The target was a methyltransferase small domain-containing protein from Heterotrichida, possibly a single domain of it. Its site consisted of largely nonpolar helical surfaces bordered by polar residues and loops.

Target sequence: MVWDASLILAKFLYCNKDLVFSKATTVLEVGSGTGICGLACALMEPKLRVYLSDLRSHLPLIQTNIDINATSNVSCGEIDWFNPGNPGTFDLIIGSDVVYEPDLFEPLLDTLDVLSTKNTVILLCNELRMTRDLGFYKLAEKKGWTLTILPEHLQDKEYFSHECPIMRFTKNR

Starting minibinder, 66 residues: MTEIIPVDPDDVDPADVGKEIVRIDRFIDPETGRPVALLTEDIVVPDPDDPGRYVILRDQLELPID

Co-folded model of the target and the binder:
């Protein structure tokens, strides 16, 4: 039985929402895909302002999913990891299944750095498909991120997978 | 967990094939009286075993929201 990484992350956020959302006002999802995880955040905590990001070609689908659900605290926009621009910084950054292509590892990490302050918490849920995907986490440590694998007891007993750990990233500085 | 649902080809809008749609349905759980959201992620794809037909691949997540 394998759960989608976005659903694993959404359920974790629900189970820990008081801890995760208590200090957050702005939430960014990177590589949003359908937007389901970020939409779940907006639903669970209406005080949040949630931004769903992906490549420009994905924005029509994301906007459709925002519109169908009439969520007033959610918007979407392009963030290209090779050219992220200056969209501002966020209190919480989430992402699921965004670690799969080695050529994107450094662009993603550099994007996360631009979007973060010292107070930003980043939570990524990625399927560990290949040994090379572990290189992402080693590169993150080299670039100055502190990484923590969140323990299994913080996750829902049904909505988790040992092959899709949730990693917390915080800046050392 | 992904559910596979057969669909009538006449009910399929070709423009929606391959689009992964998210719907949030809100209701009161009749057993607990608490508000609940059901998040459904659907995609209509060709049936790999019958290319002239389609199926919905469905994933769902239920969240209490109070």
């Amino acid at each position: 039985m394998v759960w989608d990484a976005s659903l694993i992350l959404a359920k974790f956020l629900y189970c820990n929402k008081d801890l995760v959302f208590s200090k957050a006002t702005t939430v960014l999802e990177v590589g949003s895909g359908t937007g389901i995880c970020g939409l779940a955040c907006a639903l669970m905590e209406p005080k949040l302002r949630v931004y769903l990001s992906d490549l420009r070609s994905h924005l029509p689908l994301i906007q459709t999913n925002i519109d169908i659900n009439a969520t007033s605290n959610v918007s979407c926009g392009e963030i290209d990891w090779f050219n992220p621009g200056n969209p501002g910084t966020f209190d919480l950054i989430i992402g699921s299944d965004v670690v799969y292509e080695p050529d994107l590892f450094e662009p993603l990490l550099d994007t996360l750095d631009v979007l973060s302050t010292k107070n930003t918490v980043i939570l990524l849920c990625n399927e560990l498909r290949m040994t090379r995907d572990l290189g992402f986490y080693k590169l993150a440590e080299k670039k100055g991120w502190t990484l923590t694998i969140l323990p299994e007891h913080l996750q829902d007993k049904e909505y988790f997978s040992h092959e899709c750990p949730i990693m917390r990233f915080t800046k050392n500085r | 967990m992904t559910e596979i649902i057969p669909v009538d080809p006449d009910d399929v809008d070709p423009a929606d094939v391959g689009k992964e749609i998210v719907r949030i349905d809100r209701f009161i759980d009749p057993e607990t009286g608490r508000p609940v959201a059901l998040l459904t992620e659907d995609i209509v794809v060709p049936d790999p075993d019958d290319p002239g037909r389609y199926v919905i691949l469905r994933d769902q997540l239920e969240l209490p929201i109070d």

The binder's second strand made backbone hydrogen bonds to target N65 and N69, its third lay against target I36, A40 and L43, and its fourth against target L7, K11 and Y14. All structures and effects on binding were computed rather than measured. Each candidate was compared with the reference, the best design up to that point.

## Candidate 1: I21Y and D66A

Grafting I21Y and D66A onto the starting design loosened its predicted grip. Binder I21 had rested on target I68, while the terminal D66 only grazed target K17. No reliable pose emerged, and the two effects could not be separated.

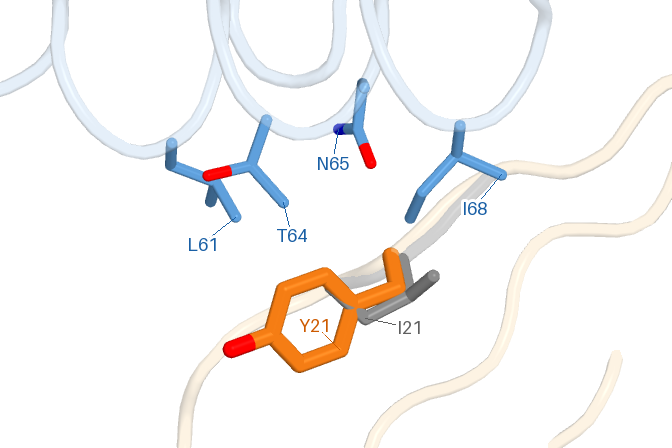
I21Y near target L61, T64, N65 and I68, with the old side chain gray, the new one orange and target residues blue. Only one of the repeated predictions is pictured each time, with dashes for its possible hydrogen bonds; the text follows the consensus of the predictions, so the two can differ.

## Candidate 2: R23H and E41F

With R23H and E41F, predicted affinity fell sharply. Binder R23 had been peripheral, but E41, on the third strand, had hydrogen-bonded to target T34. Phenylalanine cannot make that side-chain bond, a possible cost, although the candidate could not be placed with confidence.

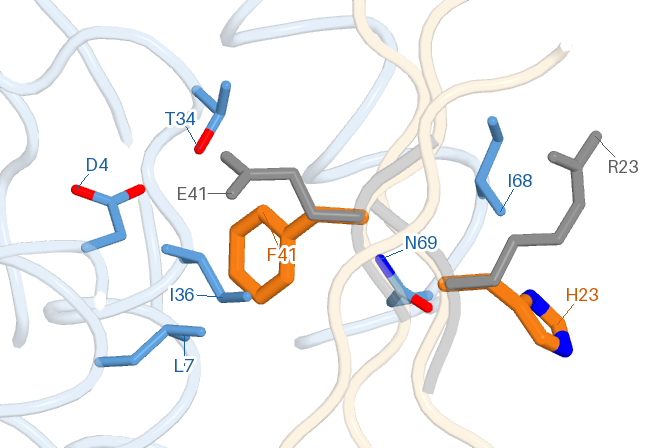
E41F and R23H, overlaid on the earlier pose, near target D4, T34, I36, I68 and N69.

## Candidate 3: K19R and E20K

The K19R and E20K pair was computed to be affinity-lowering. In this binder loop, K19 had brushed target L61, while E20 lay against target T34 and bonded through its backbone to target N65. Charge reversal may have disturbed the loop, but the new pose was uncertain.

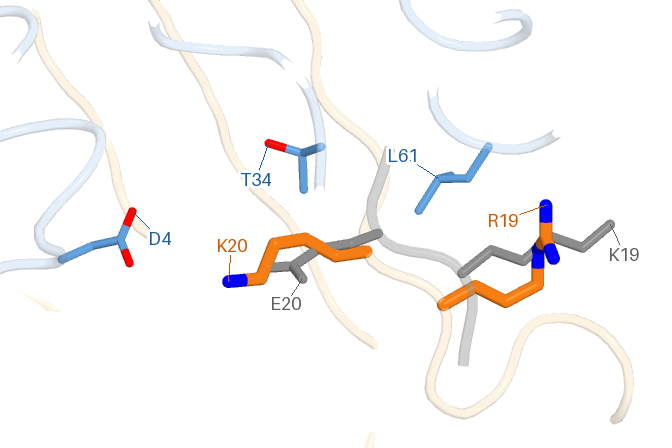
E20K and K19R beside target D4, T34 and L61.

## Candidate 4: V22Y and L63F

Once V22Y and L63F were made, the binder was expected to grip far more loosely, and its placement became unreliable. Binder L63 had touched target Y14. Binder V22 had nestled against target I36, L39 and N65 amid the strand's backbone hydrogen bonds, where tyrosine was plausibly too large.

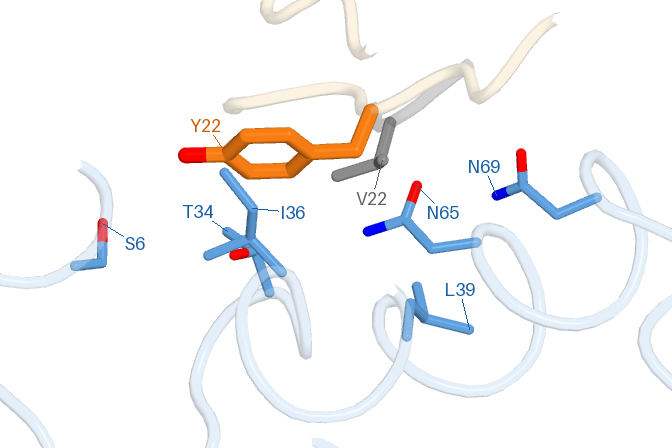
V22Y among target T34, I36, L39, N65 and N69.

## Candidate 5: L63F and D66G

Introducing L63F and D66G left the predicted grip about unchanged, and neither was kept. On the fourth strand, F63 reached target K11 and C15 as well as Y14, while G66 made no lasting contact. Gains and losses elsewhere may have balanced: binder I24 met target L43, for example, but binder L39 left target A40.

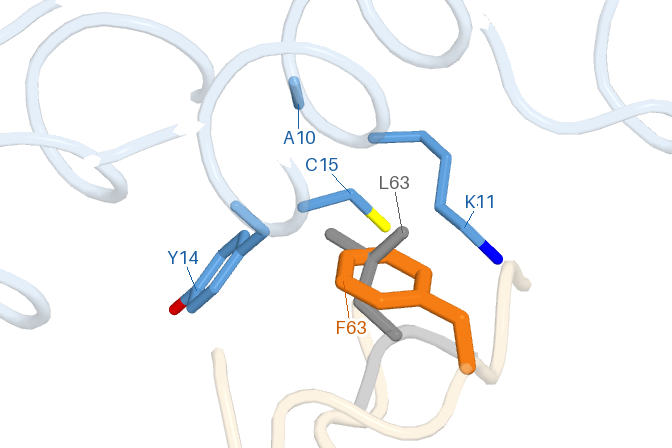
L63F beside target K11, Y14 and C15, with the old binder overlaid on the new pose.

## Candidate 6: D66W

When the binder carried D66W, its predicted affinity fell. The terminal aspartate had scarcely reached target K17, and the tryptophan yielded no dependable pose. Lost charge or added bulk might have mattered, but the contacts did not explain the decline.

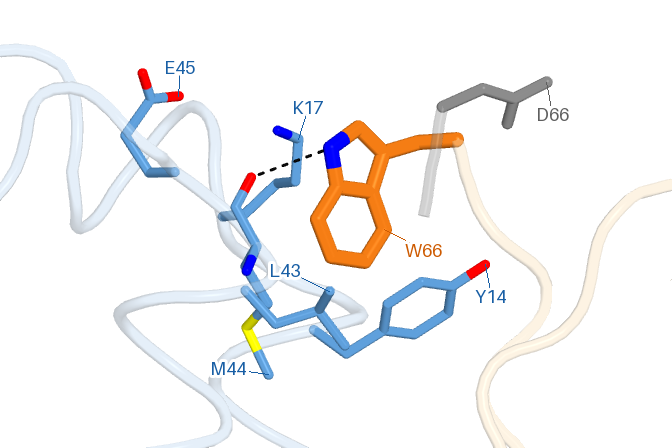
D66W near target Y14, K17, L43, M44 and E45.

## Candidate 7: E20I and I21V

The combination of E20I and I21V was predicted to lower affinity. It put a branched, nonpolar residue in the loop beside target T34 and shortened the side chain that had covered target I68. Without a trustworthy pose, either remained a possible cause.

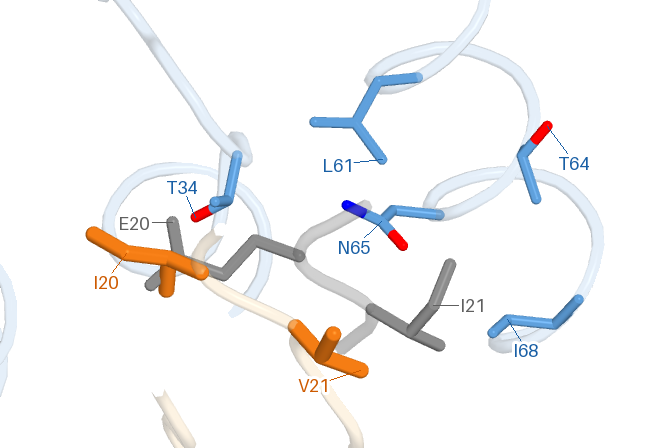
E20I and I21V near target T34, N65 and I68.

## Candidate 8: A37G and E41Q

After A37G and E41Q, the modelled grip was looser than the reference's, with no clear pose. Glycine removed the methyl group that had touched target L43 and may have destabilized the third strand. Glutamine removed a negative charge near target D4, but any relief of repulsion brought the pair no net gain.

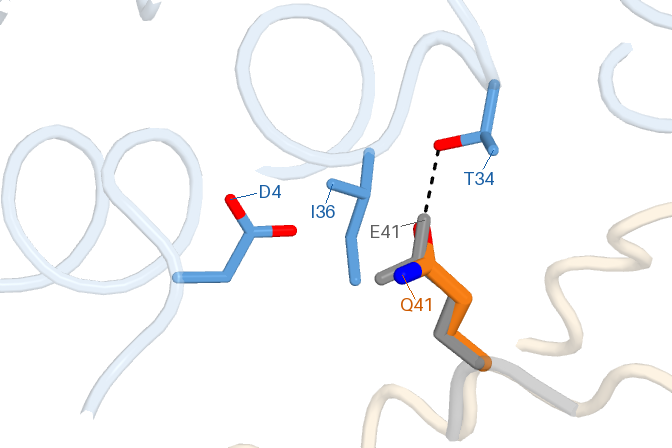
E41Q beside target D4, T34 and I36.

## Candidate 9: M1A and L63F

Grafting M1A and L63F onto the reference greatly improved its predicted grip, and both were carried forward. Binder A1 gave up methionine's contacts with target M1 and W3, while F63 lay against target K11 and Y14. Binder I24 also gained target I36 and A40.

An aromatic ring suits a surface made of tyrosine and the hydrocarbon stem of lysine. Yet L63F had brought no gain alongside D66G, so the credit belonged to the pair.

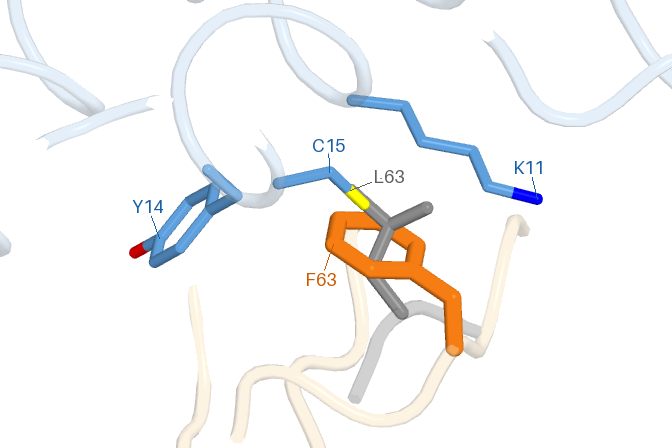
L63F near target K11, Y14 and C15, with the old binder superimposed on the new pose.

## Candidate 10: E41I and D59L

With E41I and D59L, computed affinity dropped steeply and no credible pose remained. In the new reference, binder E41 had hydrogen-bonded to target S6 and touched L7, while binder D59 skimmed target W3. Losing a polar partner at position 41 may again have been costly, though it was not tested alone.

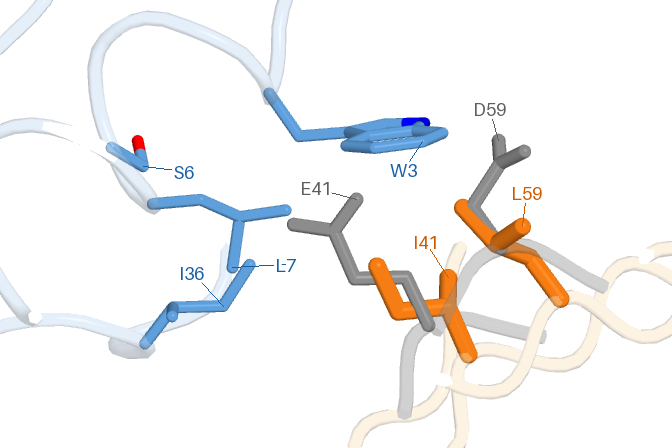
E41I and D59L near target W3, S6, L7 and I36.

## Candidate 11: I24L and L61R

The candidate bearing I24L and L61R was classed as affinity-lowering in the prediction. Binder L24 kept the backbone bond to target N69 but lost target Y14 and I36. Binder R61 retained target L7 but lost K11 and Y159. Altered branching at position 24, or a positive charge near target K11, could have outweighed the contacts gained elsewhere.

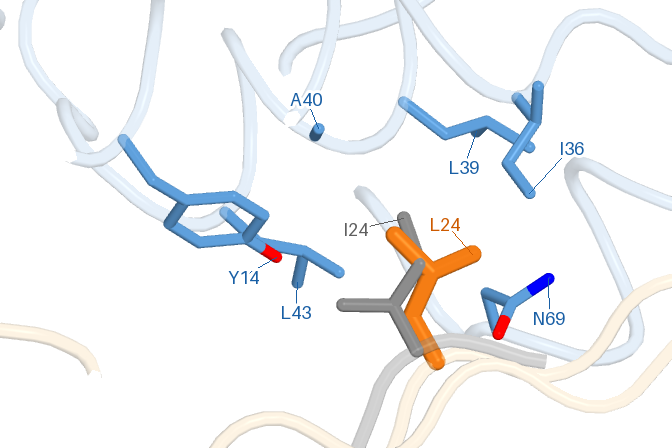
I24L among target Y14, I36, L39, A40, L43 and N69.

## Candidate 12: E20N

Once E20N was made, the binder was expected to grip more tightly, and it became the reference. Like glutamate, the loop asparagine touched target T34 and made a backbone bond to target N65. The pose shifted, however, bringing binder V22 onto target L39 and binder L39 onto target I36, while binder I24 left both. The shorter, neutral but still polar side chain may have favored this seating, although its own contacts did not show why.

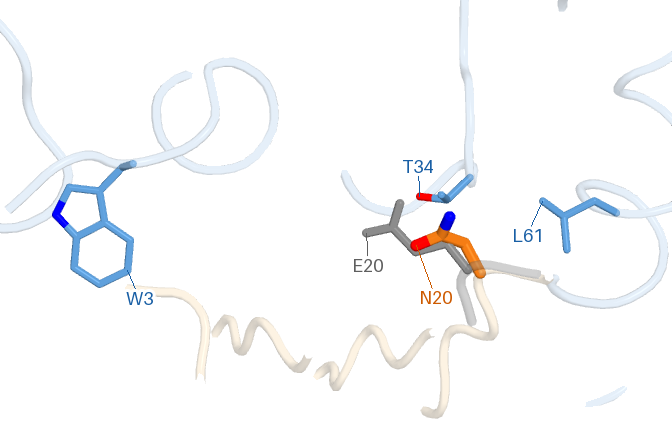
E20N near target W3, T34 and L61.

## Candidate 13: I24Q and R34N

Adding I24Q and R34N greatly loosened the predicted grip. Binder Q24 still met target L43 and N69 and even added a hydrogen bond to the latter's backbone, while binder N34 lost only a glancing contact with target Y14. The contacts offered little explanation, though burying an amide beside leucine may have cost more than the bond returned.

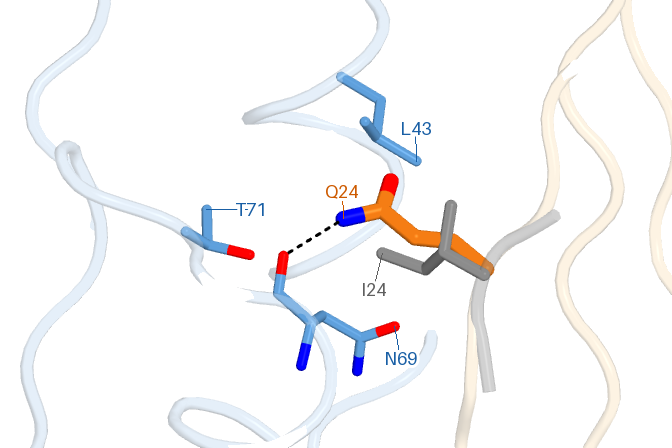
I24Q beside target L43, N69 and T71.

## Candidate 14: D59K

With the binder carrying D59K, predicted affinity held about steady, and the change was not kept. This fourth-strand position exchanged a like-charge approach to target D4 for a salt bridge, but no longer touched target L7. The lost packing and the cost of desolvating charges may have offset the attraction.

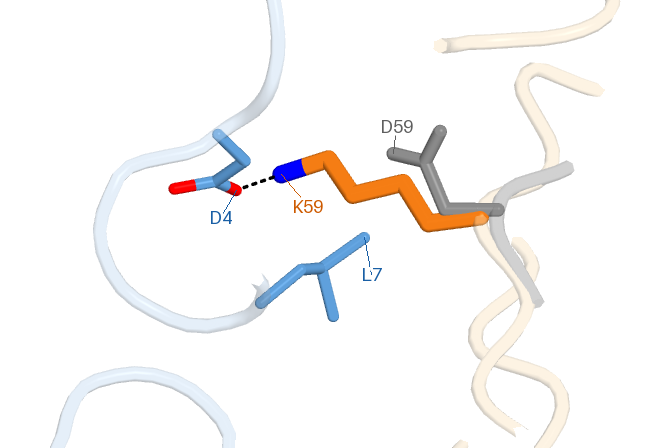
D59K beside target D4 and L7.

## Candidate 15: F63M

F63M was computed to be strongly affinity-lowering. Binder F63 by then sat against target Y14, A40, L43 and M44. Methionine lost A40, and binder I24 and L39 both lost target L43. This single change suggested that the broad, rigid ring supported neighboring contacts in a way that a flexible nonpolar chain could not.

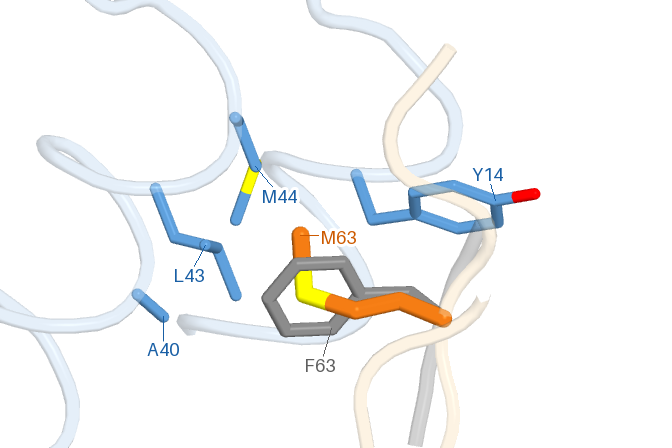
F63M among target Y14, A40, L43 and M44.

## Candidate 16: R23T and E41D

Once R23T and E41D were made, the binder was predicted to grip more tightly than the reference, and both were kept. Binder R23 had lain on target I68, and binder E41 had hydrogen-bonded to target T34, whereas their replacements only grazed the target. These contacts did not explain the gain. Threonine's preference for strands or aspartate's shorter reach might have helped, but neither was isolated.

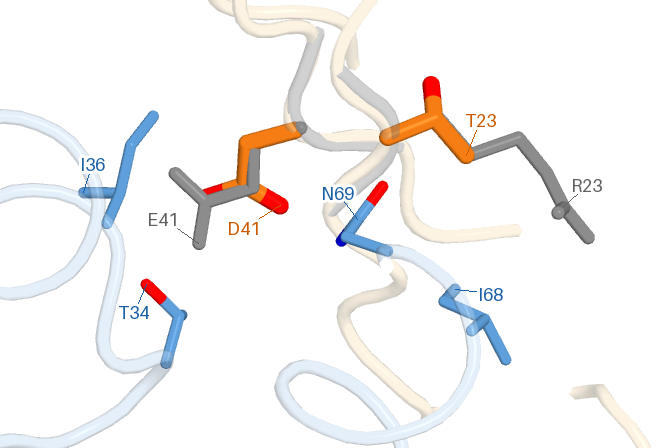
E41D and R23T near target T34, I36, I68 and N69.

## The resulting design

Candidate 16 was the best overall. It carried M1A, E20N, R23T, E41D and L63F and was predicted to bind far better than the start.

Final sequence: ATEIIPVDPDDVDPADVGKNIVTIDRFIDPETGRPVALLTDDIVVPDPDDPGRYVILRDQLEFPID

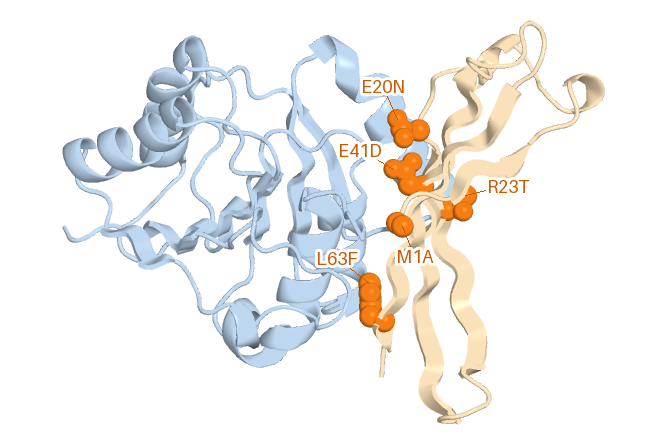
The final complex, with the target pale blue, the binder pale orange and side chains differing from the start as orange spheres.

The predictions favored a nonpolar center held between backbone hydrogen bonds. On one side, binder N20, V22 and I24 bonded to target N65 and N69, and on the other, binder Q60 and E62 bonded to target Y159 and K11. Between them, binder V22, I24 and L39 covered the target helix bearing I36, L39, A40 and L43, and binder L61 covered target L7, A10 and K11.

The clearest preferences were for phenylalanine over methionine at binder position 63 and for small, polar asparagine at 20. Branched nonpolar residues persisted at 22, 24 and 61, and an acid at 41, although its hydrogen bond was dispensable. The predictions disfavored tryptophan at 66 and, on the weaker evidence of paired changes, bulk at 22, polarity at 24, positive charge at 61 and uncharged residues at 41. An added salt bridge or hydrogen bond did not ensure better predicted binding.